# Fitting a nanobody to a helical patch on a Clostridium protein

The site in question poses a familiar chemical problem. Aliphatic and aromatic side chains lie along the target's helices, with charged and polar groups close by. A binder has to shield the oily surface from water without stranding those polar groups or crowding the helices. The target is a peptide maturation system acyl carrier-related protein from Clostridium, or possibly one domain of it, and the binder is a 125-residue nanobody (VHH).

Target sequence: MEAILEKTLDKQQVLDKLSEVIERRFNFSVKEISPSWENELILGSKFGFTPRELIYLFFEVQKEFNLRIPQEHILDGSFKTLAGIADSILQVYESEN

Starting nanobody: QVQLQESGGGLVQAGGSLRLSCAASGRTFSIEIMGWFRQAPGKEREFVATILRDDDYTYYTDSVKGRFTISRDNAKNTVYLQMNSLKPDDTAVYYCAATSSPGFGFTSEDFYDYWGQGTQVTVSS

In silico complex, binder last:
């Protein structure tokens, strides 16, 4: 089962799922903040998440995608934008098959 | 002003178990994140596990996942680290850490404001 999803999952599908999770869990319509919402800084003024909301988002991502995000993604700052989160998800998903 | 005190360290044979405790005192209601770090001889202090105050969200370094469990008792202001299936590589001084500033840097020791004095865990083969 796990290997098949790699062939059908792309970055836009991940981004769409992320926006849905954020709307449902945090009651926040992320696609409305900017034409380039995926590249807005999550802690920036337009996105407006607090550090608490960002850390809770990290745990929600792990739950929603059934993944464990490695420490290096936390330490190198991949979770600054939704595009970065999507890249982390794709990278981890491929490595786990 | 938060003070942290670890306990429960000791000598144990490989395959055994220990439970570490970290009691917090002072202005503890503001603590958002608590965690455990460890430092083996000649190595840098490394992240082990963290727990958020709400929703019991936990995170572990790869080498302890499935063997260690972090938990908390808010009534006692105490965090625990249950360590099972211990290996000689787990030998280290274990430190409890806490911060009131939640954020994404929770695996970095620079993120934590308060530290205990450490408790020695020694796993013999």
């Amino acid at each position: 089962m796990e290997a098949i999803l790699e062939k059908t999952l792309d970055k836009q599908q991940v981004l769409d799922k992320l926006s849905e999770v954020i709307e449902r869990r945090f009651n926040f319509s992320v696609k409305e903040i900017s034409p380039s919402w995926e590249n807005e800084l999550i802690l920036g003024s337009k996105f407006g998440f607090t550090p608490r909301e960002l850390i809770y988002l990290f745990f929600e991502v792990q739950k929603e995608f059934n993944l464990r995000i490695p420490q290096e993604h936390i330490l190198d700052g991949s979770f600054k934008t939704l595009a970065g989160i999507a890249d982390s998800i794709l990278q981890v998903y491929e490595s786990e098959n | 002003q938060v003070q942290l005190q670890e306990s429960g360290g000791g000598l144990v044979q490989a395959g055994g178990s220990l439970r570490l405790s970290c009691a917090a005192s002072g202005r503890t209601f503001s603590i958002e994140i608590m965690g455990w770090f460890r430092q083996a001889p000649g190595k840098e202090r490394e992240f082990v596990a963290t727990i958020l105050r709400d929703d019991d969200y936990t995170y572990y370094t790869d080498s302890v996942k499935g063997r260690f469990t972090i938990s908390r008792d808010n009534a006692k202001n105490t965090v625990y680290l249950q360590m099972n299936s211990l290996k000689p590589d787990d030998t280290a001084v274990y430190y409890c850490a806490a911060t009131s500033s939640p954020g994404f840097g929770f695996t970095s020791e620079d993120f934590y404001d308060y530290w205990g004095q450490g408790t020695q865990v020694t796993v013999s083969s």

All structures and binding effects here are predictions; nothing has been measured. Residues are numbered sequentially along each chain, not by an antibody scheme. Each candidate is made from the best design so far, called the reference, and compared with it.

## Candidate 1: P102->I

P102 lies in the binder's CDR3. The starting design has no reliable docked position, so the proline has no known contacts. With P102->I, predicted binding is stronger, and this candidate becomes the reference.

I102 rests against the target's R52 and I55. Isoleucine probably helps by covering I55 and the hydrocarbon stem of the arginine, though releasing proline's backbone constraint may also matter.

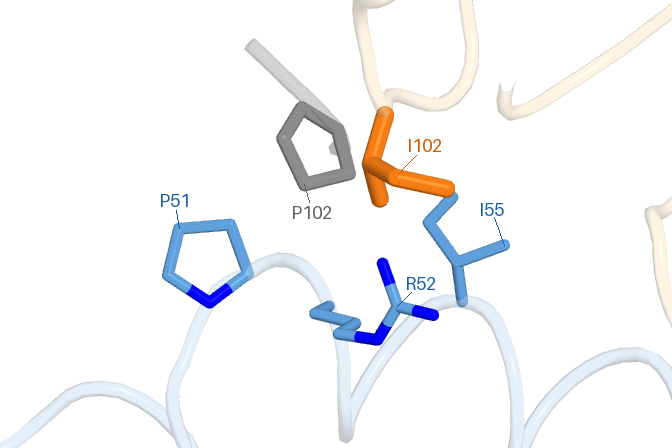
P102->I near target P51, R52 and I55, with the old side chain in gray, the new one in orange and target residues in blue. Throughout, dashed lines are the polar contacts of just the one model drawn; only those that persist from model to model count as bonds in the text.

## Candidate 2: Y59->E

The binder's Y59, in CDR2, packs against target F58, Q62 and R68. It also hydrogen-bonds to R68 and to the backbone of I69 and Q71. When glutamate takes its place, the modelled interface deteriorates, and the swap is dropped.

The candidate has no dependable pose. Glutamate could in principle pair with R68, but that seems a poor substitute for a ring that both packs and presents a hydroxyl.

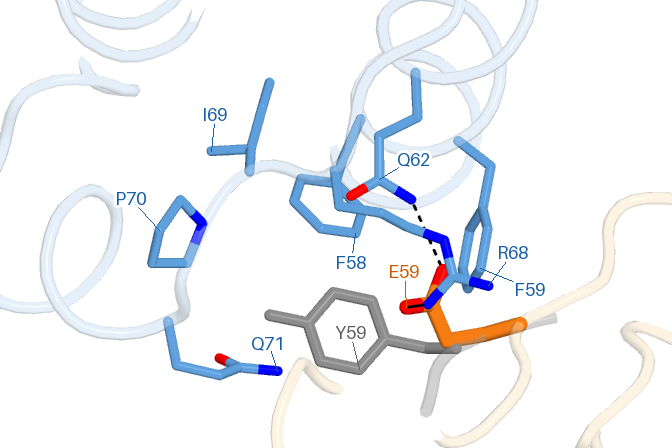
Y59->E beside target F58, F59, Q62, R68, I69, P70 and Q71.

## Candidate 3: D55->Q

D55, also in the binder's CDR2, makes no persistent contact with the target. Replacing it with glutamine leaves predicted binding about the same, so the reference stays.

Q55 finds no lasting partner either. The neighbouring binder residue D54 gains a salt bridge to target R52, but this brings no evident net benefit.

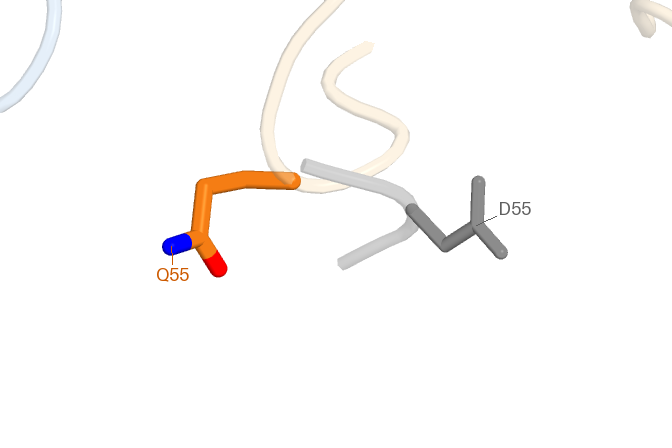
D55->Q, with no target residue near enough to be drawn.

## Candidate 4: G103->L

G103 in the binder's CDR3 only grazes target I55. The leucine variant is far less likely to bind, by the model, and is discarded.

It no longer docks convincingly. There may be no room for a side chain here, or the loop may need a backbone conformation that only glycine adopts easily.

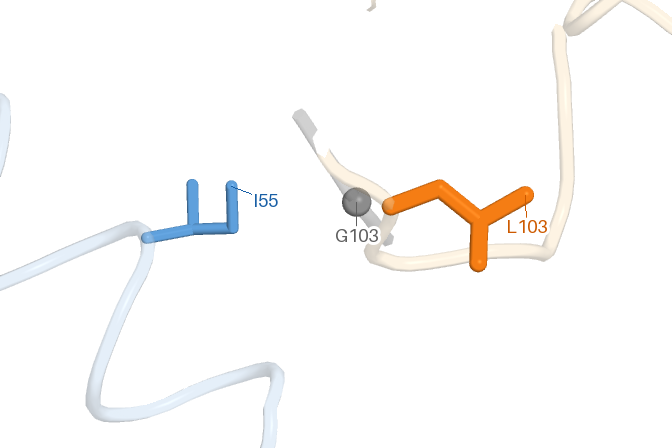
G103->L next to target I55.

## Candidate 5: Y57->S

The binder's Y57, in CDR2, lies against target Y56 and F59 and hydrogen-bonds to R25 and E60. With serine there, predicted binding is much weaker, and the tyrosine is kept.

No reliable pose remains. Serine still has a hydroxyl, but it lacks the ring to cover the aromatic pair and is probably too short to reach the charged partners.

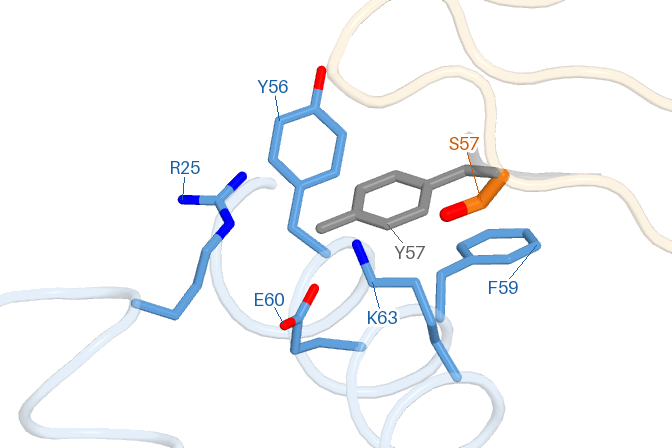
Y57->S laid onto the reference pose, with target R25, Y56, F59, E60 and K63.

## Candidate 6: Y59->V

This swap puts valine in place of the binder tyrosine that contacts target F58, Q62 and R68 and the backbone of I69 and Q71. The modelled interface deteriorates sharply, and the reference is unchanged.

The model cannot place this variant with confidence. Hydrophobicity alone appears insufficient, since valine has neither the reach of tyrosine nor a side chain that can hydrogen-bond.

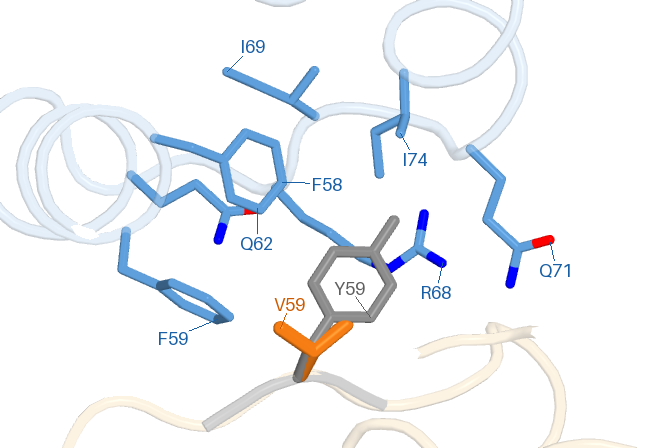
Y59->V laid onto the reference pose, among target F58, F59, Q62, R68, I69, Q71 and I74.

## Candidate 7: F104->L

F104 in the binder's CDR3 sits against a hydrophobic cluster formed by target L54, I55, F58 and I74. The leucine variant is expected to be a stronger binder and becomes the reference.

L104 keeps L54, I55 and F58 and trades I74 for F79. Elsewhere, binder L52 gains contact with target I55, binder T61 hydrogen-bonds to Q71, and binder Y59 picks up I74 while losing Q62. A smaller, more flexible side chain may fit the cluster better and let the whole nanobody settle.

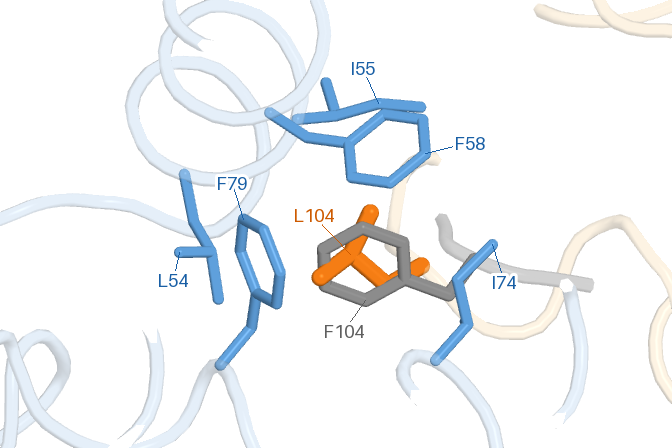
F104->L against target L54, I55, F58, I74 and F79.

## Candidate 8: L52->P

The binder's L52, in CDR2, covers target I55, Y56 and F59. Proline makes predicted binding far weaker and is not carried forward.

P52 merely brushes I55 and F59, and binder I102 shifts from target I55 to P51. Proline probably cannot reach across the helix face as leucine does, and it may also distort the start of CDR2.

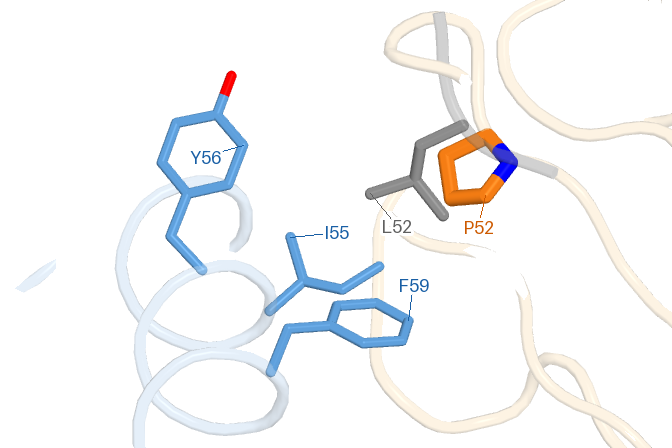
L52->P facing target I55, Y56 and F59.

## Candidate 9: T58->I + F106->W + T107->D

The binder's T58, in CDR2, makes marginal contact with target F59. In CDR3, F106 packs against target I55 and F58, and T107 against Q71. With all three swapped, the design is much less likely to bind, by the model, and is set aside.

It has no trustworthy pose. Tryptophan might be too bulky, or aspartate unwelcome near hydrophobic surface, but no single swap can be blamed from this combination.

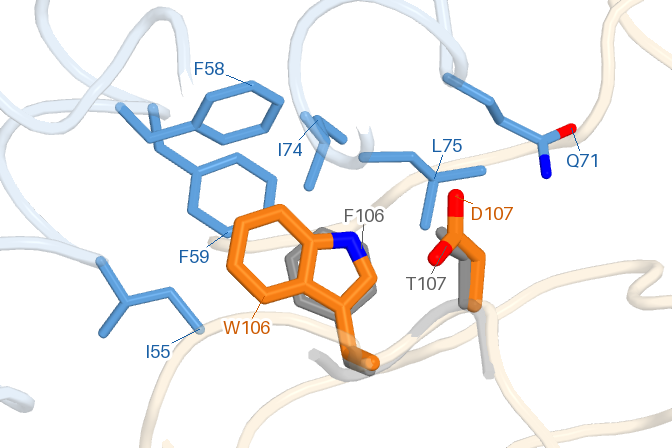
F106->W and T107->D laid onto the reference pose, near target I55, F58, F59, Q71, I74 and L75.

## Candidate 10: F106->K

Here the binder's F106, which lies on target I55 and F58, is the only residue changed. Lysine causes a large deterioration of the modelled interface, so phenylalanine stays.

Confident docking is lost. The likely cost is twofold: the ring's packing disappears, and a charge lands among nonpolar side chains.

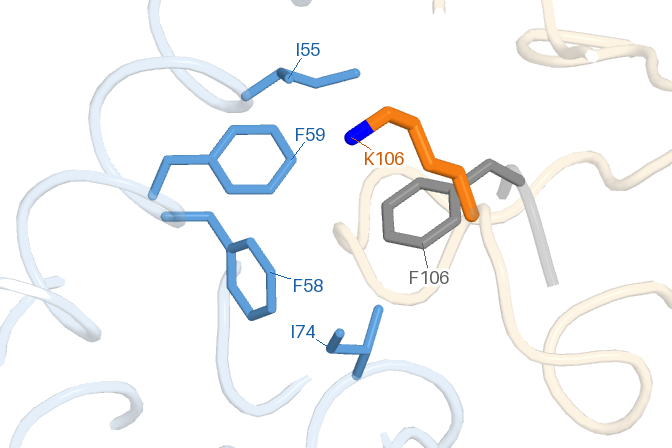
F106->K beside target I55, F58, F59 and I74.

## Candidate 11: F106->Q

The same binder ring, in contact with target I55 and F58, now gives way to uncharged glutamine. This candidate is expected to be a far weaker binder, and the reference stands.

Again there is no reliable pose. Since a neutral amide fares badly too, charge is probably not the whole explanation for lysine; the position seems to need a well-fitting nonpolar group.

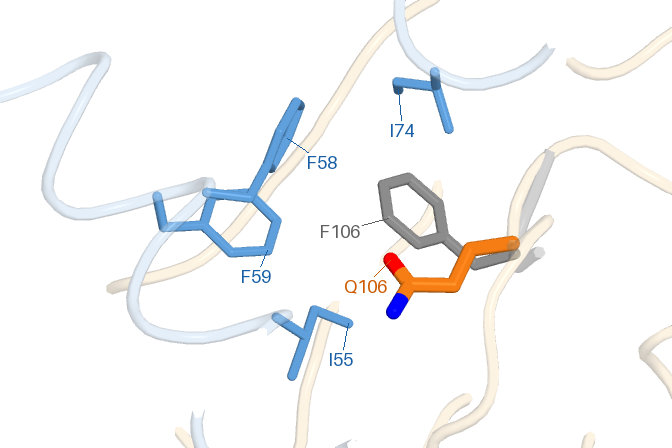
F106->Q laid onto the reference pose, with target I55, F58, F59 and I74.

## Candidate 12: L52->D

Aspartate replaces the binder leucine that spans target I55, Y56 and F59. Predicted binding weakens greatly, and the swap is dropped.

The variant has no settled position on the target. Like proline, aspartate probably leaves this surface poorly covered, and its carboxylate would be costly to remove from water.

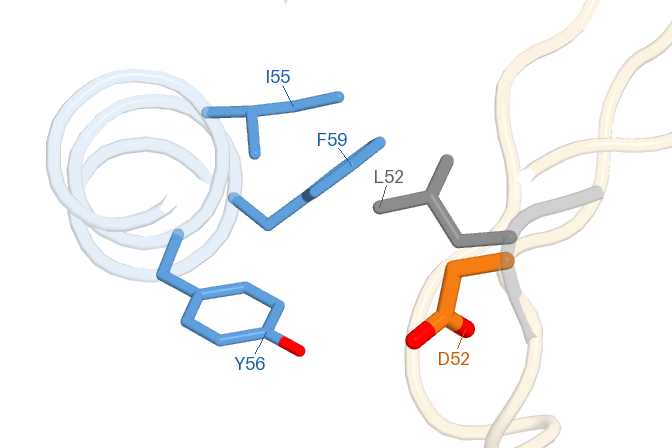
L52->D near target I55, Y56 and F59.

## Candidate 13: Y59->R

In the current reference, binder Y59 packs against target F58, F59, R68, Q71 and I74, and hydrogen-bonds to R68 and the backbone of I69 and Q71. With arginine, the modelled interface deteriorates severely, so the tyrosine remains.

No convincing pose emerges. Arginine is long and can donate hydrogen bonds, but it would bring a positive charge close to target R68. Together with glutamate and valine, it suggests that this spot needs tyrosine's pairing of a flat ring and a hydroxyl.

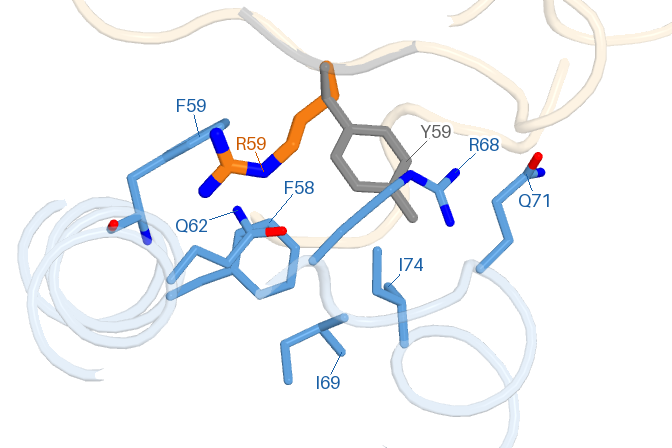
Y59->R laid onto the reference pose, among target F58, F59, Q62, R68, I69, Q71 and I74.

## Candidate 14: T107->V

T107 in the binder's CDR3 leans on target Q71. Valine makes the design more likely to bind, by the model, and this candidate takes over as the reference.

V107 keeps Q71 and adds target I74 and L75. Valine is nearly the same shape as threonine, with a methyl in place of the hydroxyl, so the gain plausibly comes from matching a nonpolar surface without adding much bulk.

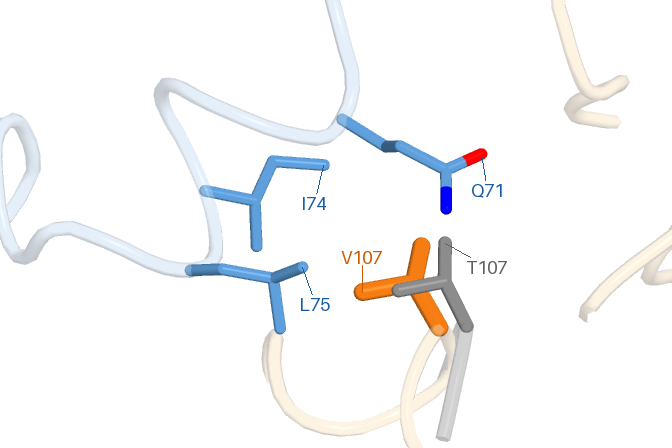
T107->V against target Q71, I74 and L75.

## Candidate 15: R53->W + D55->Q + S108->L

The binder's R53 and D55, in CDR2, have no steady partners on the target, while S108 in CDR3 just reaches target L75. With the three swaps together, the modelled interface improves, and all are carried into the new reference.

L108 packs against target L75 and Q55 against target Y56, whereas W53 makes no lasting contact. Binder D54 gains a salt bridge to target R52 and a hydrogen bond to Y56. Target I74 gains contact with binder F106 and loses it with V107. Better coverage of L75 is a plausible contributor, but the credit cannot be divided, and D55->Q alone made no clear difference in an earlier reference.

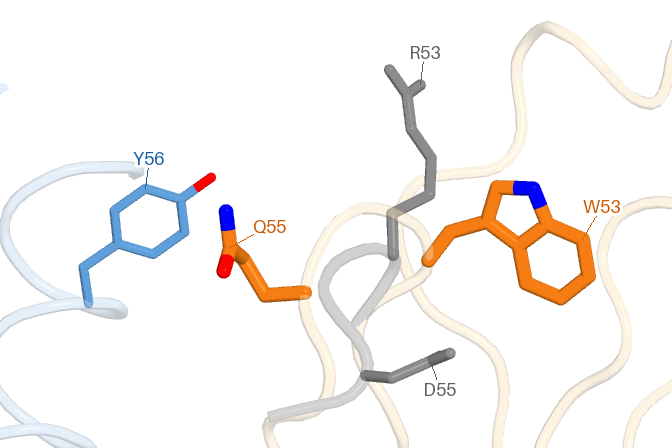
D55->Q and R53->W near target Y56, with the previous binder laid onto the new pose.

## Candidate 16: I102->P + L104->F + V107->T

These swaps restore three starting residues in the binder's CDR3. In the reference, I102 contacts target R52 and I55; L104 contacts L54, I55, F58 and F79; and V107 contacts Q71 and L75. Predicted binding is far weaker after the reversal, which is not kept.

The pose becomes unreliable even with W53, Q55 and L108 present in the binder. The three aliphatic residues appear to matter as a group, in line with their earlier individual gains.

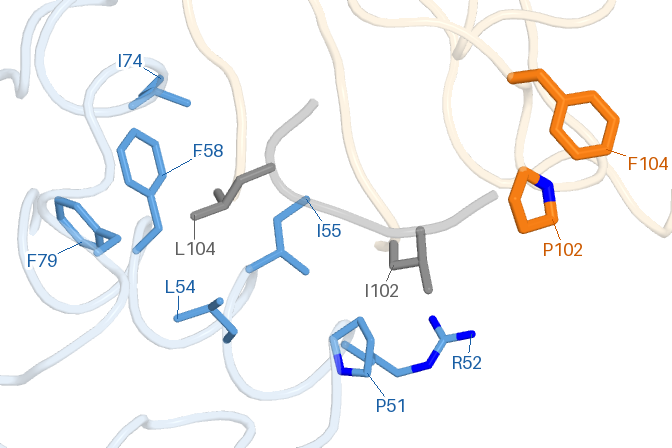
L104->F and I102->P laid onto the reference pose, with target P51, R52, L54, I55, F58, I74 and F79.

## The resulting design

The best design is candidate 15, which carries R53->W + D55->Q + P102->I + F104->L + T107->V + S108->L. It is expected to be a far stronger binder than the start, and its interface is modelled with confidence.

Final nanobody: QVQLQESGGGLVQAGGSLRLSCAASGRTFSIEIMGWFRQAPGKEREFVATILWDQDYTYYTDSVKGRFTISRDNAKNTVYLQMNSLKPDDTAVYYCAATSSIGLGFVLEDFYDYWGQGTQVTVSS

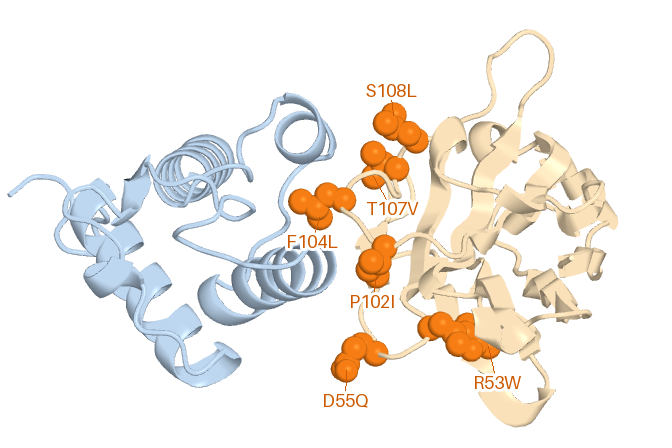
The whole final complex, with the target in pale blue, the binder in pale orange and side chains that differ from the start as orange spheres.

## What this target asks of a binder

The predictions favor a nonpolar CDR3 face over the target's L54, I55, F58, I74, L75 and F79. Aliphatic side chains suit binder positions 102, 104 and 107, phenylalanine suits 106, and glycine is best left at 103. Leucine at 108 fits this pattern, although it is never tested alone.

In CDR2, they favor leucine at 52 across the helix face and tyrosines at 57 and 59, which combine packing with hydrogen bonds to target E60 and the loop around R68. Polar contacts complete the modelled rim: binder E32 and D54 form salt bridges with target R52, framework D62 forms one with R68, and framework T61 hydrogen-bonds to Q71. None of these rim residues is varied, so their individual worth is unknown.

The predictions argue against charged or polar side chains at binder positions 52 and 106, proline at 52 or 102, bulk at 103, and replacing either tyrosine. Within the hydrophobic patch, they favor a close fit over sheer size.